Mutating a minibinder against a Bacteroidota response regulator

The target is a response regulator from Bacteroidota, or possibly one domain of it: MSAPVTCFLIDDDEDDQELFTLALKKVDPTLTCVVADDCGEALEKLRKEETFMPKYIFLDLNMPRMHGKQCLMELKKIARIEHIPIIIYSTSSELKDIQETKALGASDFLTKPPLISTLTNRLAKLLYDRPAA

The starting design is an 87-residue minibinder: SRERIRRRLAWYKERLVKARARAAAYRRRRPGDPGADELRDLIREGEYYLERAENFRGDEASAERFLDEVYRFMIAFIRRLREVEAA

The two are predicted to dock like this:
């Protein structure tokens, strides 16, 4: 029995969306990635579509910095999805951002790597606890 | 597996259509820029390998390798597009 795993990516950068999706499909072509271009779209989808239950949420901080952390706070208020891991996916490697997002309830922090192979390896480990093929 | 290949074919076909639209939009904004030709050429390469994978009658491993080339050209396209838009 295999249910498709859905990842929900909240990121306004079309190129980062495409790179993430390509990496995810490289890890496992059965994975589904749903994308929201901004936090308002993401919150509306999660609040309105009660059957939408992604296994993981990836949240970009590259939307205005205050906006990304505010988005995290709003996501954590949605009771239906409170158990879903929210992983920050950002170009930032600043310890302050890592510490602040963790305090706000992020499950992990993934700095957007320069090499796509690094992204595929980190996604494989996160999702399946194994290196990418 | 043949199902894995079918999933990858359908997915990359959709992504290449989107990439072609982005390349066309770039050319409209900057006609005559060599970057527009580079983007077009990367798309052509991806489409070539997609067609090879779709029509291949040999073993499944070869079809998967053609799809790996589509992946590589898609990555190259996205990175190049980011570079030319930043210039």

All structures and outcomes here are computed, with each effect drawn from a comparison of predicted interfaces rather than from a measurement.

1. R82K is scored against the starting design, and the predicted verdict is a gain. In helix 3 of the binder, R82 forms salt bridges with the target's acidic cluster of D13, D15 and D16. Lysine keeps the positive charge, the bridge to D16 and the packing against D15, but gives up the other pairings, so the contacts alone don't explain the improvement. R82K is carried forward into the baseline, the best design so far, on which each new design is built.

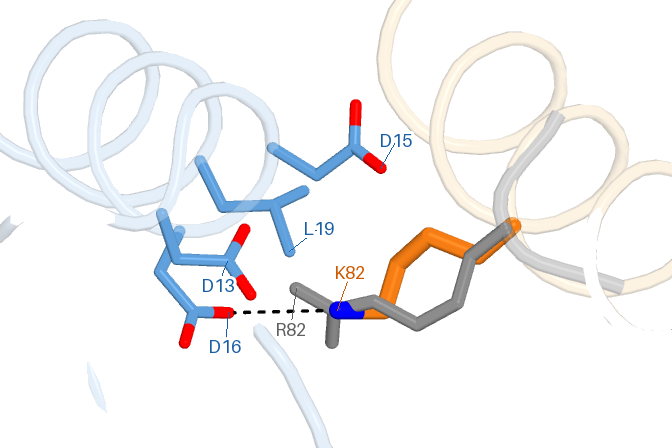
R82K beside target D13, D15, D16 and L19, with the old side chain in gray, the new one in orange and the target's residues in blue. Only one of the repeated predictions is pictured each time, with dashes for its possible hydrogen bonds; some don't hold up in repeat predictions, and the text doesn't count them.

2. It seems that R22S+K82Y, placed in the baseline, is highly unfavorable to predicted binding. The binder's R22, in helix 1, lies against target E14 and pairs with both E14 and D15, while its K82 pairs with target D16. The variant has no reliable docking position, so there are no new contacts to read. Taking two positive charges away from one acidic patch is a plausible cause, though the blame can't be divided between them.

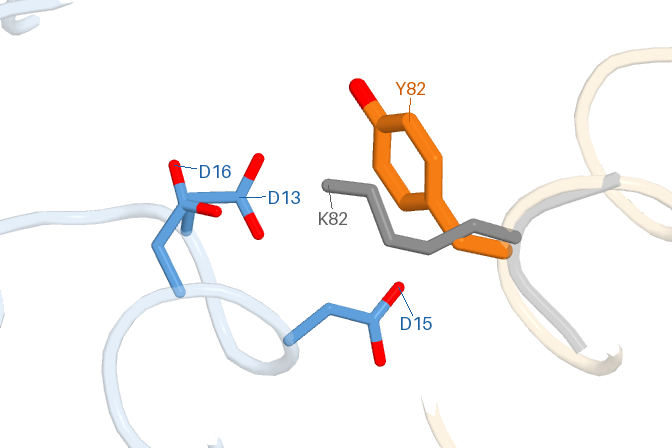
K82Y laid onto the earlier design's pose, near target D13, D15 and D16.

3. By the model's reckoning, the R15Q variant is a much weaker binder than the baseline. R15, in the binder's helix 1, makes a salt bridge to target E18, and with glutamine there the complex no longer settles into a trustworthy arrangement. Glutamine can hydrogen-bond but carries no charge. I infer that this charge pair matters, even though the binder's K18 also reaches E18 in the baseline.

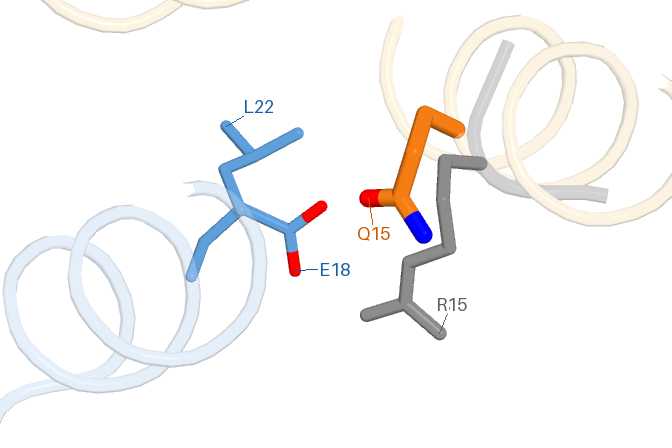
R15Q laid onto the earlier design's pose, with target E18 and L22.

4. The call for R7Y+R22Q is that predicted binding is sharply down. In the baseline, R7 of binder helix 1 rests on T30 in a target loop, and R22 pairs with target E14 and D15. The placement of the variant is too uncertain to say what either new side chain does. This is another loss involving R22, which makes its charge a suspect, but again it has not changed alone.

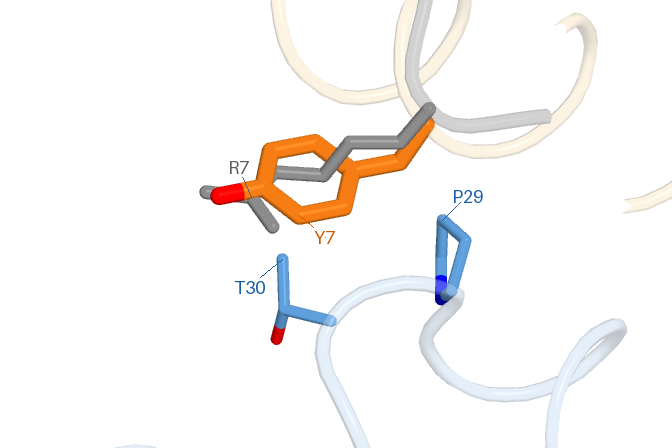
R7Y beside target P29 and T30.

5. Scoring R4Q returns a large predicted loss. R4, near the start of the binder's helix 1, packs against the target's loop residue P29. Glutamine finds no lasting contact, the binder shifts on the target, and its R7 comes away from target T30. The arginine appears to help hold this end of the helix in place.

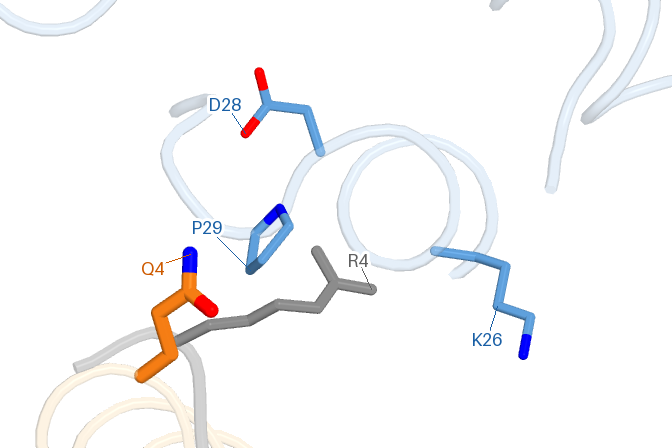
R4Q with target K26, D28 and P29.

6. R4M appears strongly unfavorable to binding in the prediction. Methionine is long and nonpolar, and could in principle replace the packing of the binder's R4 on target P29, yet no dependable pose emerges. Since neither glutamine nor methionine will do, arginine's full reach or its charge probably counts here. The proline contact alone doesn't account for so large an effect.

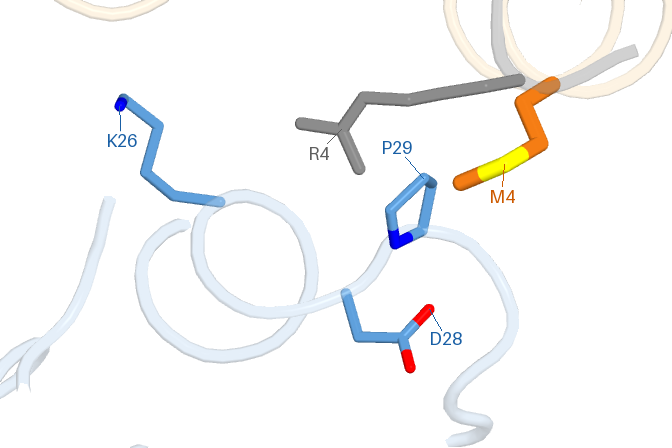
R4M laid onto the earlier design's pose, near target K26, D28 and P29.

7. The model rates R79K+E85D a weaker binder than the baseline. Both positions are in binder helix 3. R79 donates a hydrogen bond to the backbone of target P114, whereas the shorter lysine only grazes that residue. E85 sits close to the like charge of target D15, and aspartate withdraws from any regular contact. The lost hydrogen bond may contribute, but the two mutations can't be separated.

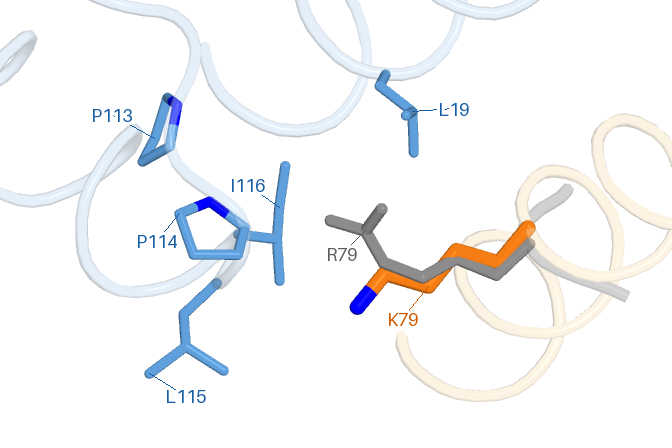
R79K beside target L19 and the stretch from P113 to I116.

8. For R22D+I75E, the computed call is that binding is far down. The binder's R22 pairs with target E14 and D15, and its I75, in helix 3, packs on target L22 and I116. The variant cannot be placed with any confidence. Either change is a reasonable culprit: aspartate would face carboxylates that repel it, and glutamate would put a charge against a hydrophobic surface.

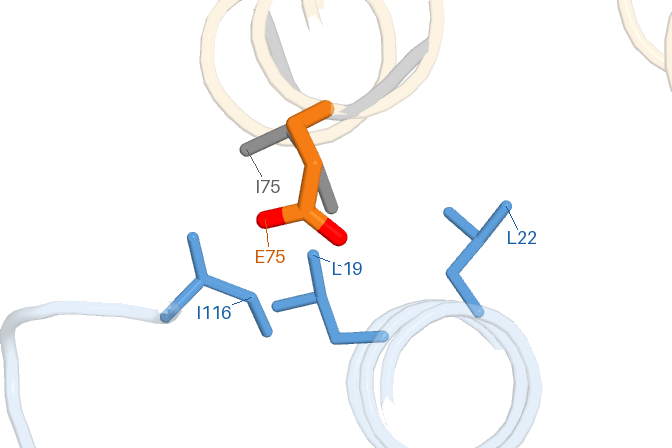
I75E laid onto the earlier design's pose, with target L19, L22 and I116.

9. Scored against the baseline, M74G+R79Q draws a neutral predicted verdict. In binder helix 3, M74 packs on target L22, which glycine scarcely reaches. Glutamine at 79 trades the hydrogen bond to target P114 for glancing contact with P114 and I116. Neither original interaction looks essential, so the hydrogen bond is at best a partial explanation for design 7. The baseline is unchanged.

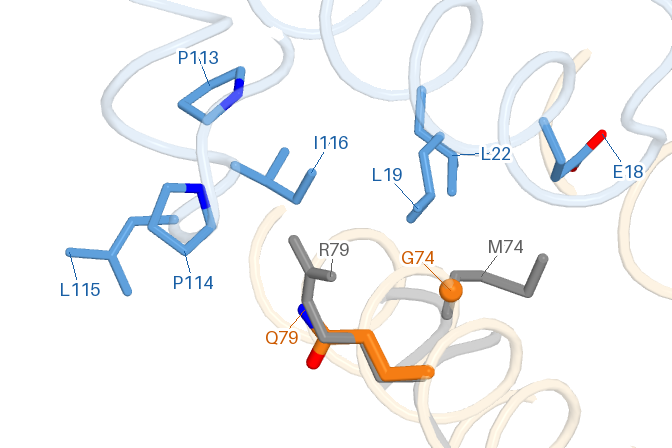
R79Q and M74G with target E18, L19, L22 and P113 to I116.

10. Placed in the baseline, W11L+I78V seems very unfavorable to modelled binding. W11, in binder helix 1, covers T21, L22 and K25 on a target helix, and I78, in helix 3, lies against target D15, E18 and L19. No convincing complex is found for the variant. Both replacements are smaller, and leucine also gives up the flat aromatic face, so poorer packing is a possible cause at either site.

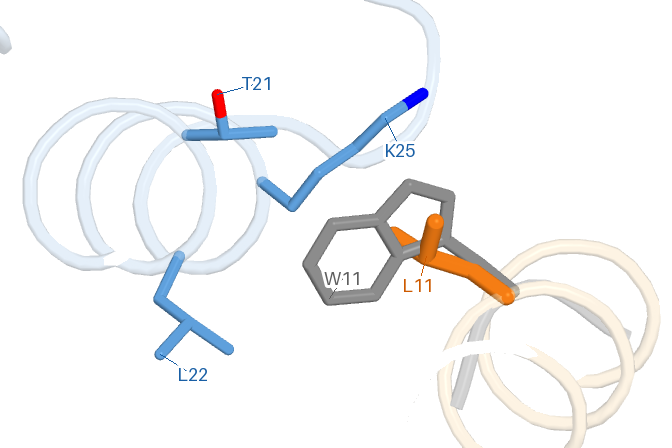
W11L laid onto the earlier design's pose, against target T21, L22 and K25.

11. By the model's estimate, W11F is a stronger binder than the baseline. Phenylalanine packs on the same target residues as tryptophan, T21, L22 and K25, and the binder's R7 now also reaches target P29. A smaller ring may let helix 1 sit more comfortably. Taken with design 10, this suggests that the site likes an aromatic ring but doesn't need the bulk of an indole. W11F joins the baseline.

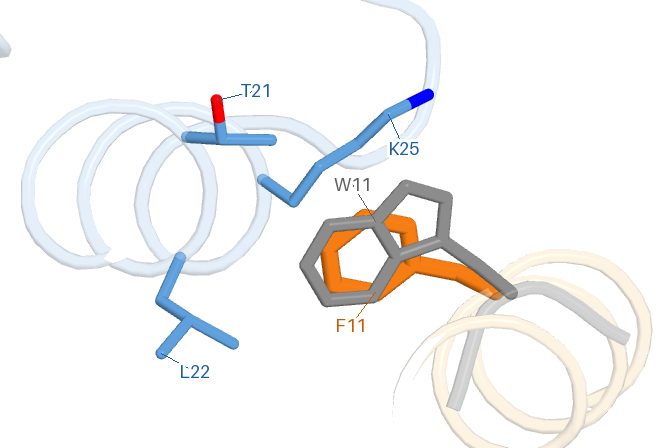
W11F against target T21, L22 and K25.

12. The call on R4A+Y71N is a steep fall in predicted binding. Alanine cuts back the binder side chain that rests on target P29, and asparagine removes the ring with which Y71, in binder helix 3, packs on target L22 and K26. The docking becomes too uncertain to interpret. Replacing R4 has already proved costly by itself, so this design says little about position 71.

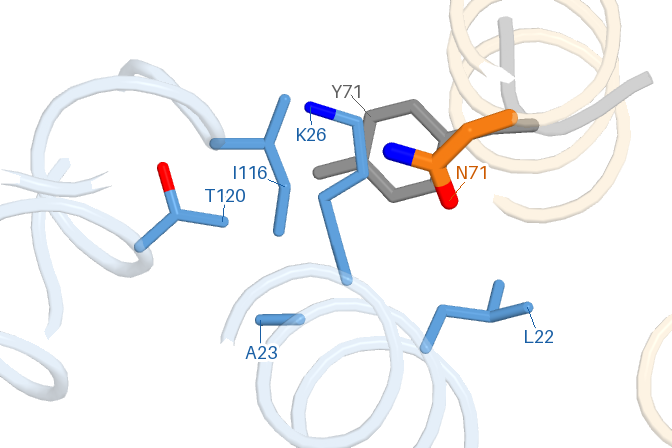
Y71N laid onto the earlier design's pose, near target L22, A23, K26, I116 and T120.

13. Y71F+I78V is scored as a predicted gain. The binder's F71 keeps the tyrosine's packing on target L22 and K26 and adds I116, so dropping the hydroxyl may suit this largely nonpolar surface. Its V78 touches target D15, E18 and L19 just as isoleucine did. The credit can't be assigned to either mutation, but valine is evidently acceptable here, which points toward W11L as the trouble in design 10. Both mutations are carried forward.

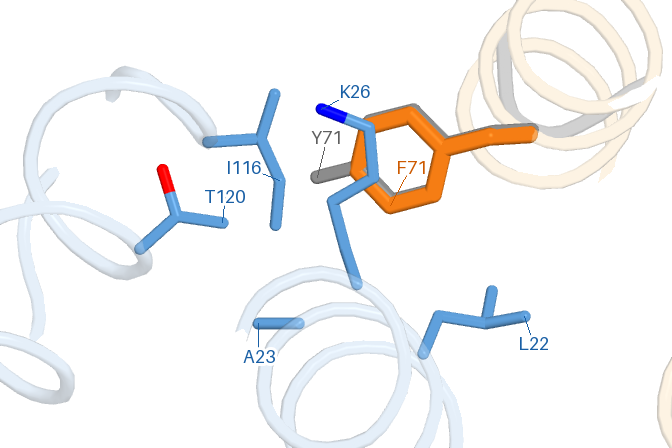
Y71F with target L22, A23, K26, I116 and T120.

14. It seems that I75V+E85K is favorable to predicted binding. In this baseline the binder's I75 packs on target L19, L22 and I116, and valine keeps only I116. At binder position 85, lysine turns a repulsion from target D15 into a salt bridge. The charge reversal is the more natural explanation, though neither mutation is tested alone. Both enter the baseline.

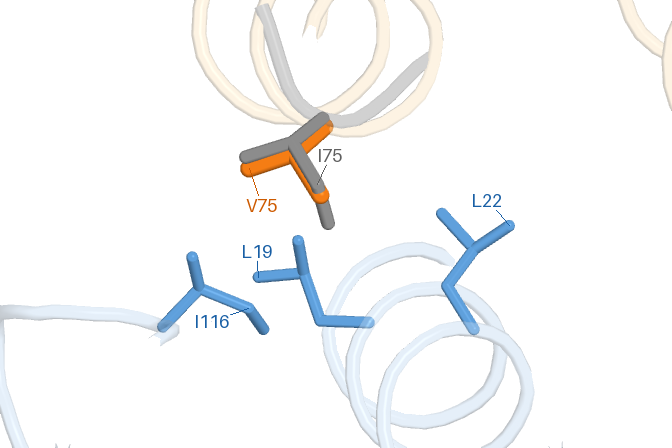
I75V beside target L19, L22 and I116.

15. The model reckons R15V+R22Q a weaker binder than the baseline. Valine at binder position 15 exchanges the salt bridge to target E18 for packing on target L22. Glutamine at 22 leaves target E14 and D15 and hydrogen-bonds to E18 instead, and the binder's K82 loses its bridge to target D16. This baseline stays docked without the two arginines, but the neutral contacts apparently don't make up for the charge pairs.

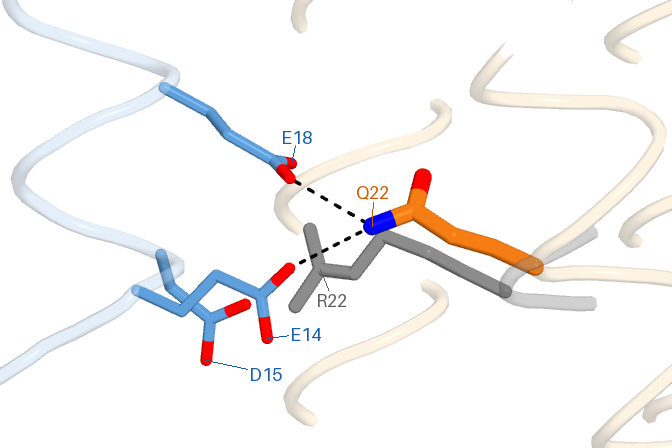
R22Q with target E14, D15 and E18.

16. For V78Y, the call is that predicted binding is flat. Tyrosine keeps the valine's contacts with target D15, E18 and L19 and extends to L22. Nearby, the binder's V75 picks up target L19, and its L81 picks up target D15. The position has room for a ring, but the extra packing brings no evident benefit, and valine stays.

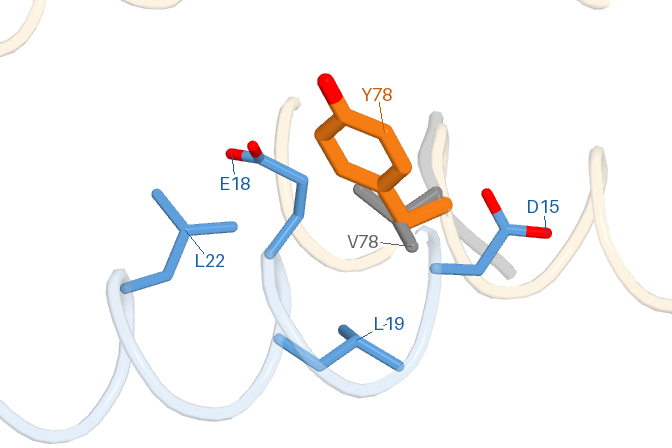
V78Y against target D15, E18, L19 and L22.

17. R7Y+K82S is scored as neutral for predicted binding. Tyrosine at binder position 7 lies on target P29 and T30 as arginine does, which makes R22Q the likelier cause of the loss in design 4. Serine at 82 still touches target D15 but loses the salt bridges that K82 makes in this baseline to D13 and D16. The binder's K85 may now supply enough positive charge nearby, or the two mutations may offset each other. Neither is kept.

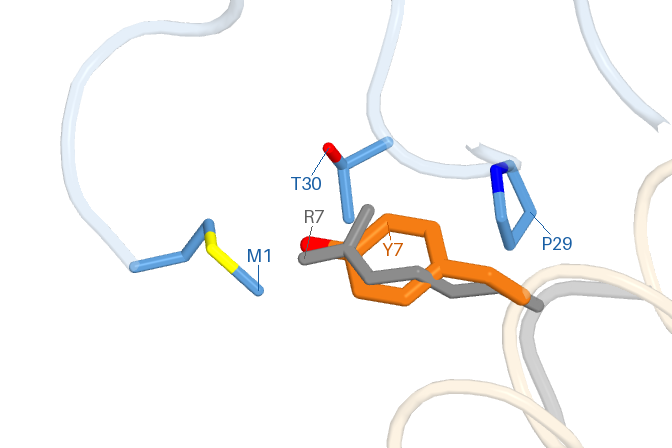
R7Y with target M1, P29 and T30.

The best design overall is design 14, which carries W11F+Y71F+I75V+I78V+R82K+E85K. Its interface is modelled with confidence, and it is predicted to bind far better than the starting design.

Its sequence is: SRERIRRRLAFYKERLVKARARAAAYRRRRPGDPGADELRDLIREGEYYLERAENFRGDEASAERFLDEVFRFMVAFVRRLKEVKAA

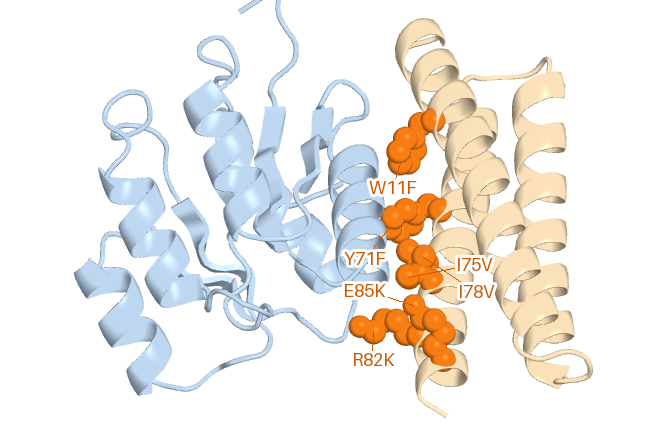
The whole final complex, with the target in pale blue, the binder in pale orange and the side chains that differ from the start as orange spheres.

For this target, the predictions favor a binder that sets positive charge against the acidic stretch from D13 to E18 and nonpolar side chains against the surface around L22. On the acidic side, binder R15 and K18 pair with target E18, R22 with E14 and D15, K82 with D13 and D16, and K85 with D15. Every design that replaces R15 or R22 fares worse, although R22 is never changed alone. Lysine is preferred to arginine at 82, where the charge may be dispensable once K85 is present.

On the nonpolar side, the predictions favor phenylalanine at binder position 11, over target T21, L22 and K25, and support another at 71, against target L22, K26 and I116. A small hydrophobic residue serves at binder positions 75 and 78, with no advantage from a ring at 78. At the end of helix 1, the binder's R4 on target P29 is worth keeping, while positions 7, 74 and 79 look more forgiving. The changes to avoid are replacing R4, neutralizing R15 or R22, and probably removing the rings at 11 and 71 or placing carboxylates against either the acidic patch or the hydrophobic surface.